A tryptophan, with its broad double ring, lies on one of the helices of the target in this study, the adenylation domain of an NAD-dependent DNA ligase from Caudoviricetes. Its partner was a 70-residue minibinder with three helices. Every structure and every change in binding described here was computed, and none was measured.

The target sequence was: MNNEEIKTLIRRRRAQMLVHSYLYYHTDDPIITDECWQFWANNLEQLQTENPKCCKIGFYDKEFKDWDGTTGMHLPSNIIIKQKAEQVSRAFHKLKETENYT

The starting binder was: MKKKKKEALSELLAQLIDYAIDMDDSILDKLVKYIKSHLKVFKELPKSGLTEEEREKIFEEILKEIQKED

Folding the sequences together gives this model.
Amino acid sequence: MNNEEIKTLIRRRRAQMLVHSYLYYHTDDPIITDECWQFWANNLEQLQTENPKCCKIGFYDKEFKDWDGTTGMHLPSNIIIKQKAEQVSRAFHKLKETENYT
Amino acid sequence: MKKKKKEALSELLAQLIDYAIDMDDSILDKLVKYIKSHLKVFKELPKSGLTEEEREKIFEEILKEIQKED
């Protein structure tokens, strides 16, 4: 991967950690398992550690600079994150309800 | 059998949503509509044996198709 691809991946992983941590701590309705969350968290920590030159992307740079991937409890929860998390949750449940397999 | 198929589809749906997580909210609504209209294809996709890279290429093609619709 080149540096721009790495920055794009870091941005996506930060968004995943913010959204899924919000769903877990603030709604008690996560859409991914704790194991999946930890897998993404370890991947982000490794990406940032191995690519320090790609960590200044203008997307929660300060909040993730010293983040070790062990918990999402102290990650930010602002209105933008809340709105995205609710849209993600709504989309997931709409598809799950439309898929009428029991 | 129902549990395995249901869990595999749930994981695919989460992956699609994660792939689009940084995109405009209107894209997410279009993605939901697209998946609903092609649900039979998406039910079979987890069993296809595709690599992660091949799966991502399919996701990119779907998103390009959705963005072309006015």
């Amino acid at each position: 991967m080149n540096n721009e691809e790495i920055k794009t991946l870091i941005r996506r992983r930060r968004a995943q950690m913010l959204v899924h941590s919000y769903l877990y701590y603030h709604t008690d309705d996560p859409i991914i398992t704790d194991e999946c969350w930890q897998f993404w968290a370890n991947n982000l920590e490794q990406l940032q550690t191995e690519n320090p030159k790609c960590c200044k992307i203008g997307f929660y740079d300060k909040e993730f600079k010293d983040w070790d991937g062990t918990t999402g409890m102290h990650l930010p929860s602002n209105i933008i994150i809340k709105q995205k998390a609710e849209q993600v949750s709504r989309a997931f449940h709409k598809l799950k309800e439309t898929e009428n397999y029991t | 059998m129902k549990k395995k198929k249901k869990e595999a589809l749930s994981e695919l749906l989460a992956q699609l949503i994660d792939y689009a997580i940084d995109m405009d909210d209107s894209i997410l609504d279009k993605l939901v509509k697209y998946i609903k209209s092609h649900l039979k294809v998406f039910k079979e996709l987890p069993k296809s044996g595709l690599t992660e890279e091949e799966r991502e290429k399919i996701f990119e093609e779907i998103l390009k198709e959705i963005q072309k619709e006015d």

At the outset, the binder's first two helices lay against the target helix bearing V88, A91, F92 and L95. Near the loop between them, binder residues 18 to 22 reached a second target helix, which carried R11, R12, Q16 and H20.

The first candidate combined I21→W and M23→Y and ranked about level with the starting design. Binder I21 had rested against target A15, Q16 and V19. The tryptophan kept A15 and V19 and reached target F59, I81 and K84, while binder D18 lost its hydrogen bond to target Q16. Position 23 still bonded to target K84 through its backbone, which any side chain might allow. Neither replacement was kept.

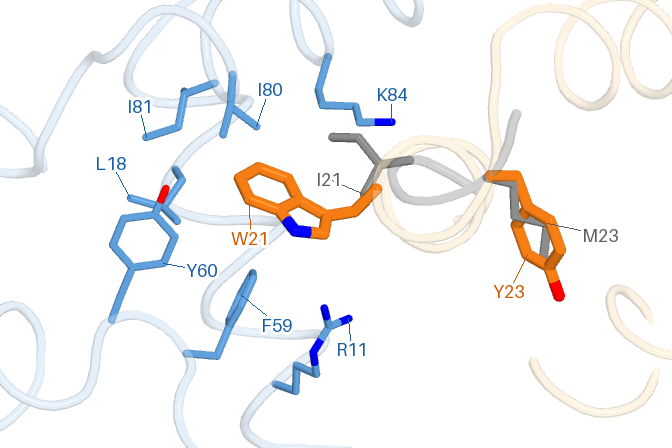
I21→W and M23→Y near target F59, I81 and K84, with the old binder laid onto the new pose, old side chains gray, new ones orange and target residues blue. Here and below, any dashes link polar atoms that lie close in one sampled model; the text goes by what most predictions agree on, which may be fewer bonds.

V32→L with K43→I was predicted to be severely damaging. Binder V32 had fitted against target A91 and L95, and binder K43 had touched target E99. The candidate could not be placed reliably on the target, so crowding by the longer leucine and removal of a positive charge near E99 were only possible explanations.

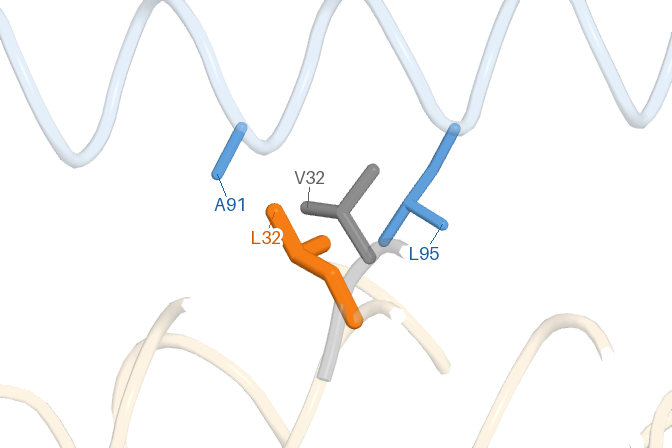
V32→L beside target A91 and L95.

With D18→S and L39→R, the binder ranked far higher, and this became the best design so far. The aspartate had hydrogen-bonded to target Q16 and H20. Serine kept the H20 bond, engaged Q16 through its backbone and also met target W40. Nearby, binder A14 gained contact with target I31, and binder Q15 with target C36 and W40. The arginine only grazed target T98, where leucine had packed. A small, uncharged residue at 18 may have let the helix settle closer, although the two replacements were not tested apart.

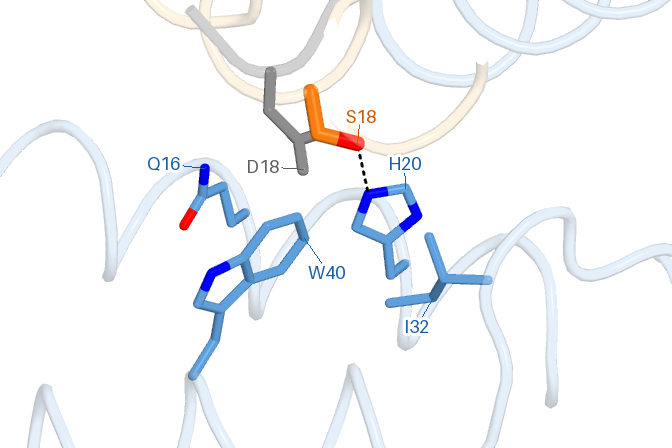
D18→S among target Q16, H20, I32 and W40.

The pairing of I17→L and E52→Q was expected to help, and both were carried forward. Binder I17 had touched target V88, A91, F92 and L95, and leucine retained all but V88. Binder Q52 stayed against target F39 but gave up the glutamate's contact and hydrogen bond with target W40. Binder S18 now also packed against target H20. These shifts did not readily explain the gain, though leucine generally suits a helix better than isoleucine does.

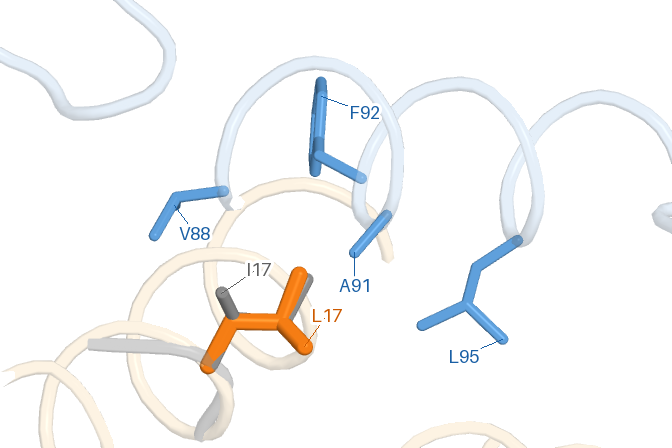
I17→L facing target V88, A91, F92 and L95.

Introducing K6→H and S10→D left the binder ranked far lower. Histidine reached target I31, where the lysine had made no lasting contact. The aspartate stayed against target F92, as serine had, and added a salt bridge to target K96. Elsewhere, binder Y19 lost its backbone hydrogen bond to target R12, and binder E56 lost its salt bridge to the same arginine. The new contacts may have come at the cost of the fit around R12.

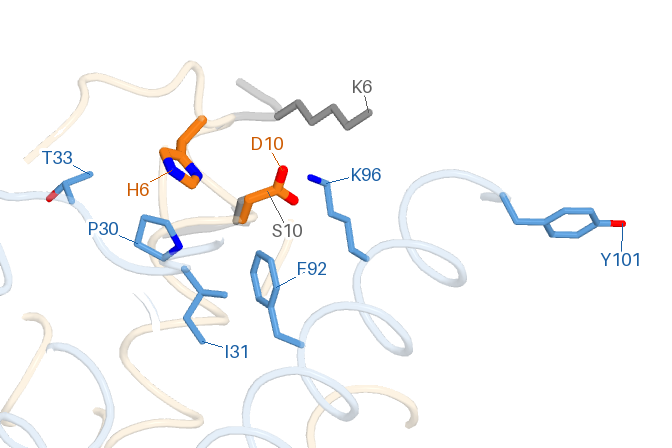
K6→H and S10→D near target I31, F92 and K96.

L17→Y together with S18→D was expected to hurt badly, and no dependable pose emerged. Tyrosine put a large ring with a polar tip where leucine had fitted against target A91, F92 and L95. Aspartate restored a charge beside target H20 and W40. Either could have disturbed the fit, but the starting design had held a pose with D18, so the aspartate alone seemed an incomplete explanation.

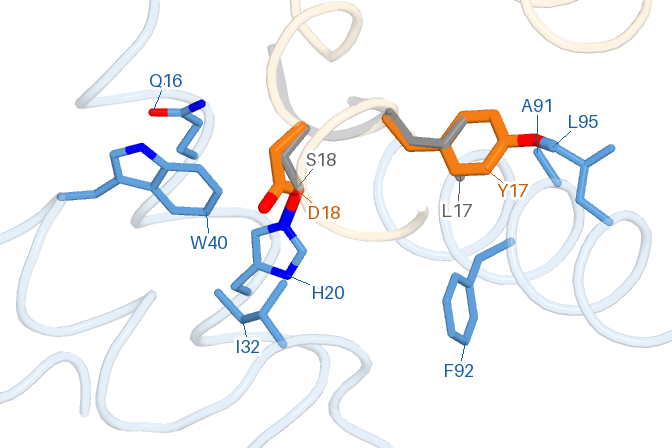
L17→Y and S18→D with target Q16, H20, W40, A91, F92 and L95.

The replacements K6→R and I21→L were predicted to be advantageous, giving a new best design so far. Arginine reached target E99, which the lysine had not steadily touched. Leucine met the same target residues as isoleucine: A15, Q16, V19, H20, K84 and V88. Binder L17 gained contact with target V88, binder D22 formed a salt bridge with target R11, and the backbone of binder D25 bonded to target Q87. Both the arginine's reach and the leucine's different branching could have contributed.

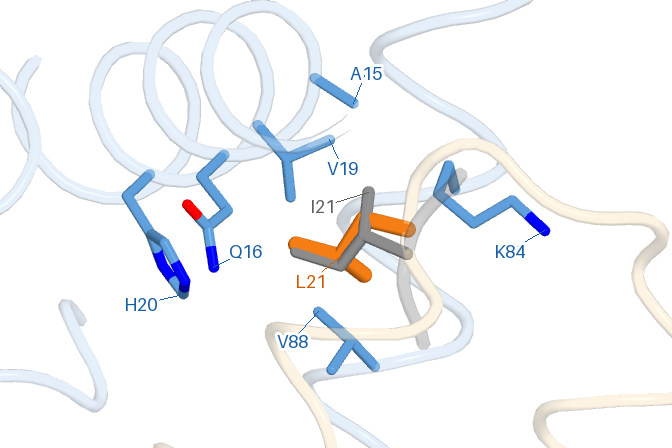
I21→L surrounded by target A15, Q16, V19, H20, K84 and V88.

A candidate carrying E11→Q and Y19→F was predicted to be tolerated, with no clear gain, and was not adopted. Binder position 11 went from having no stable partner to brushing target T33. Phenylalanine reproduced the tyrosine's packing against target R12 and W40 and its backbone hydrogen bond to R12. The tyrosine hydroxyl therefore appeared dispensable.

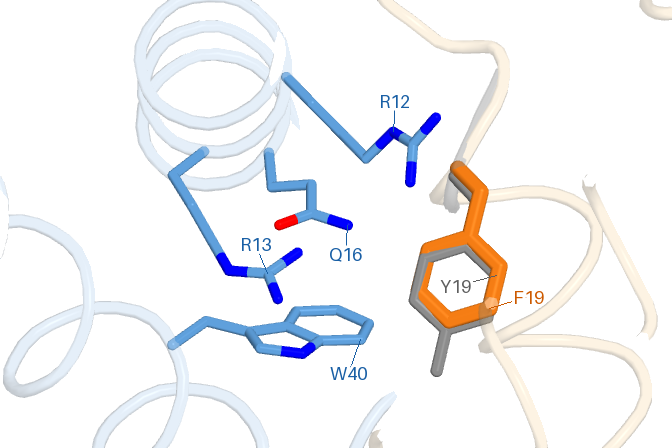
Y19→F beside target R12, R13, Q16 and W40.

When E11→Q was combined with L13→H, the design ranked lower. This time the glutamine hydrogen-bonded to the backbone of target I31 and T33, and histidine pressed on target L95, which leucine had only skimmed. However, binder L17 lost target V88 and L95, and binder S10 lost its hydrogen bond to target E99. Since E11→Q had been tolerated in another pairing, the polar histidine beside a hydrophobic patch was the likelier cause.

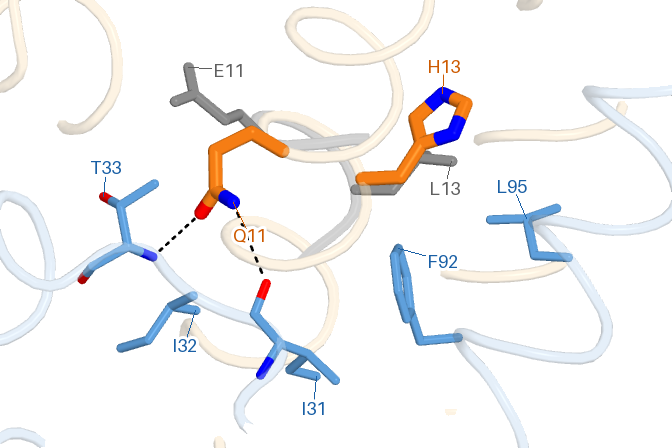
E11→Q and L13→H near target I31, I32, T33, F92 and L95.

D22→A and S48→Q left the ranking essentially unchanged and were set aside. Alanine still touched target R11 but lacked the aspartate's salt bridge to it and its contact with target R12. Binder position 48 had no lasting target partner in either form. The salt bridge seemed to be worth little, as is common where water competes for the charges.

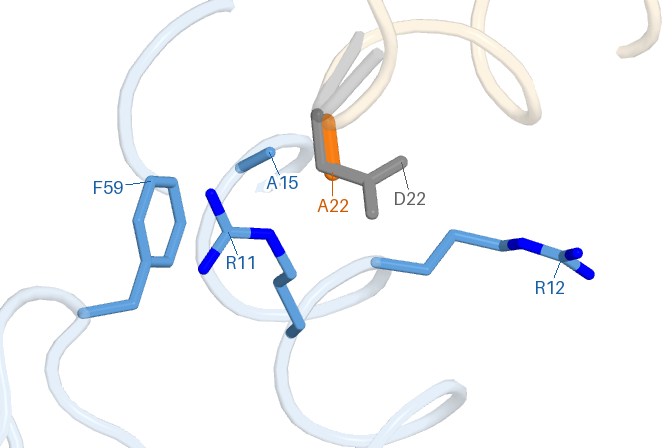
D22→A near target R11, R12 and A15.

Y19→L alongside D22→A was predicted to be highly damaging. Binder A22 touched target R11 and R12 without a salt bridge. Leucine made only glancing contact with target R12, R13 and Q16, losing the tyrosine's packing on R12 and W40 and its backbone bond to R12. The backbone bond from binder S18 to target Q16 also disappeared. Because D22→A had been tolerated earlier, suspicion fell on the missing ring, whose flat face suits both arginine and tryptophan.

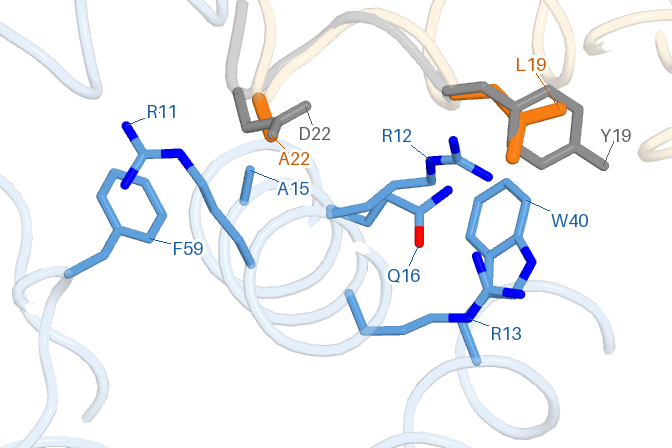
Y19→L and D22→A with target R11, R12, R13, Q16 and W40.

The candidate with A14→E and D29→E ranked far lower and could not be positioned with confidence. Binder A14 had sat against target I31 and F92, hydrophobic neighbors that probably left little room for a long, charged side chain. Binder D29 had hydrogen-bonded to target Q87, and lengthening it was chemically the milder change, though its share of the loss was unknown.

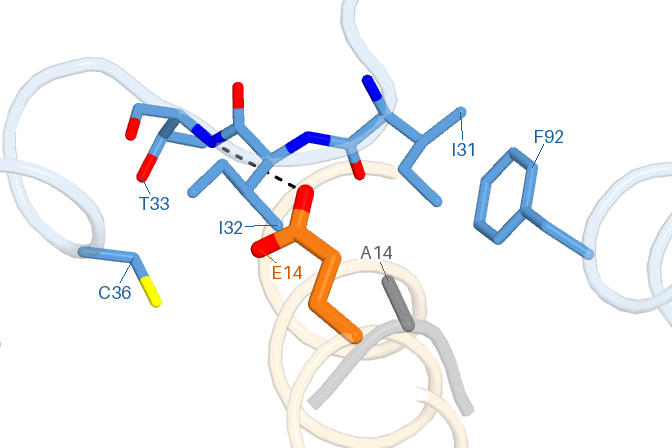
A14→E near target I31, I32 and F92.

Y19→E and M23→Q were expected to hurt considerably. The glutamate formed salt bridges with target R12 and R13, but the ring's packing on R12 and W40 was gone, as was the backbone bond to R12. Binder Q23 merely brushed target R12 and K84, without methionine's backbone bond to K84. Complementary charge apparently could not compensate for these losses, although the blame could not be divided between the replacements.

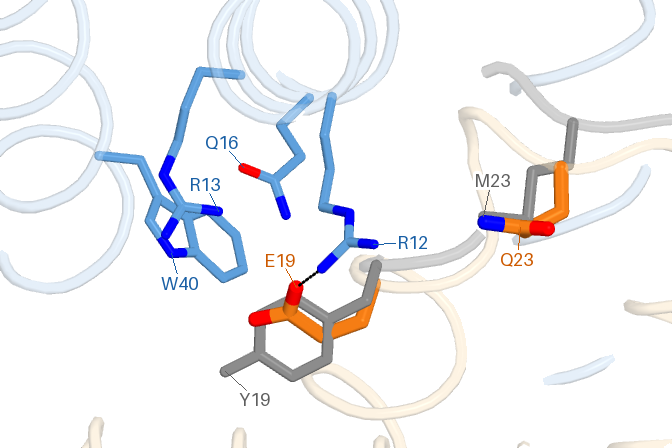
Y19→E and M23→Q, shown with target R12, R13, Q16 and W40.

Making L21→I and E56→G was predicted to be damaging. Isoleucine kept the leucine's contacts except for target K84, while glycine removed the salt bridges from binder E56 to target R12 and R13. Binder Y19 also lost its backbone bond to R12. Glycine may have loosened the binder's third helix as well. The result fitted a preference for leucine at 21 without isolating it.

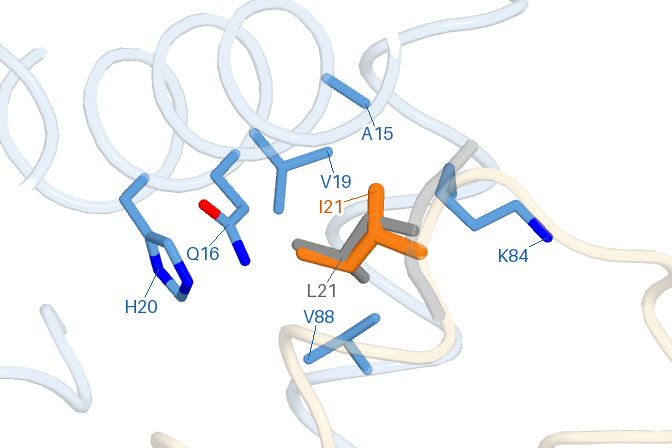
L21→I among target A15, Q16, V19, H20, K84 and V88.

With Y19→M and D22→A, the binder ranked much lower. Methionine lay against target R12 but kept neither the tyrosine's backbone bond to it nor the contact with target W40. Alanine again touched target R11 without a salt bridge. Binder S18 lost its backbone bond to target Q16, and binder L21 parted from target H20. As with leucine, hydrophobicity without a ring seemed insufficient at position 19.

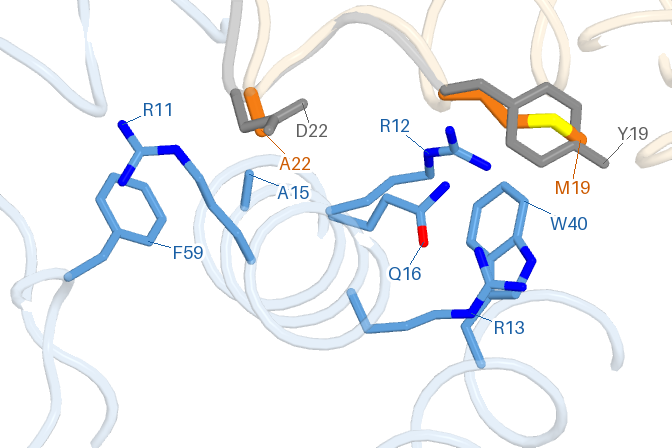
Y19→M and D22→A beside target R11, R12, Q16 and W40.

The combination of D22→S and M23→A was expected to hurt greatly. Serine kept none of the aspartate's contacts with target R11 and R12, and binder A23 scarcely reached target K84, losing the backbone bond. Binder Y19 also came away from target W40. Earlier candidates had tolerated alanine at 22 and tyrosine at 23, so a bulky residue at 23 may have helped to shape the loop, though serine could also have been at fault.

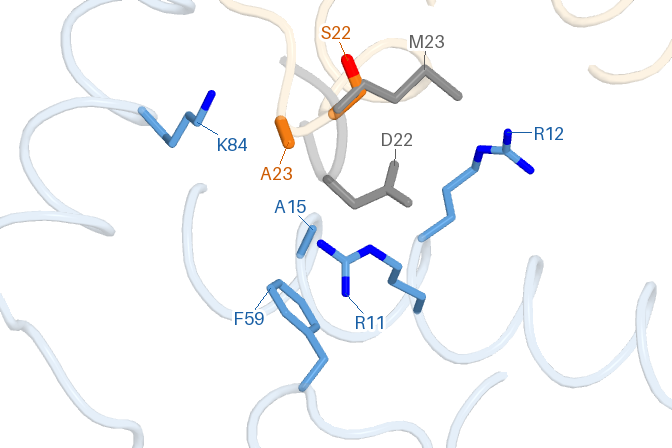
D22→S and M23→A near target R11, R12 and K84.

A14→V with S18→Q was predicted to be very damaging, and the complex had no trustworthy pose. Both replacements enlarged small binder residues, alanine against target I31 and F92, and serine against target Q16, H20 and W40. These positions lay one turn apart on the same helical face, where added bulk at either could plausibly have held the helix off the target.

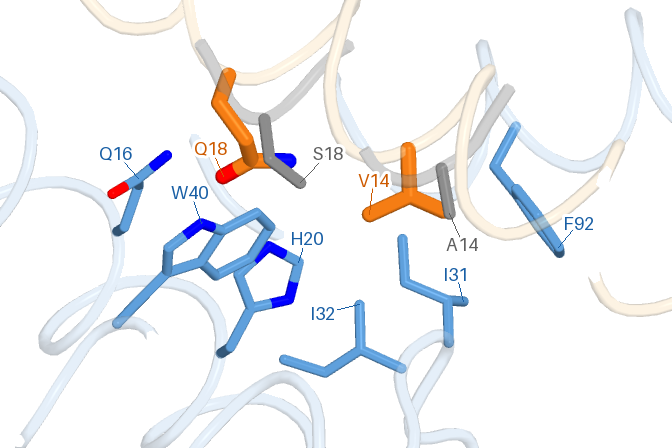
A14→V and S18→Q with target Q16, H20, I31, W40 and F92.

The best design overall carried K6→R, I17→L, D18→S, I21→L, L39→R and E52→Q, and it ranked far higher than the start, with a confidently predicted interface.

Its sequence was: MKKKKREALSELLAQLLSYALDMDDSILDKLVKYIKSHRKVFKELPKSGLTQEEREKIFEEILKEIQKED

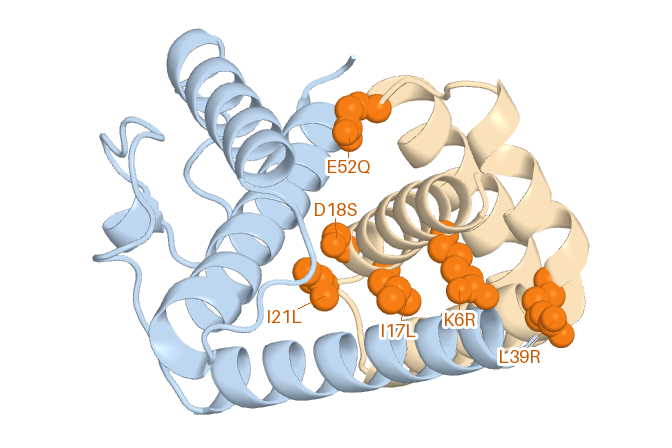
The final complex, with the target pale blue, the binder pale orange and side chains that differ from the start as orange spheres.

The predictions favored a binder that fitted this target closely through the end of its first helix and the adjoining loop, although pairing the replacements left individual preferences as inferences. Small residues suited binder positions 14 and 18, with alanine against target I31 and F92 and serine at target Q16, H20 and W40. Position 19 called for an aromatic ring, tyrosine or phenylalanine, against target R12 and W40. Leucine suited position 17, on target V88, A91, F92 and L95, and position 21, among target A15, V19 and V88.

Around this core, the favored design kept binder V32 against target A91 and L95, a bulky residue at 23 with its backbone bonded to target K84, binder R6 at target E99, and binder E56 paired with target R12 and R13. The predictions argued against bulk or charge at binder positions 14 and 18, large polar rings at 13 and 17, and loss of the ring at 19. They also argued against trading close packing for additional salt bridges.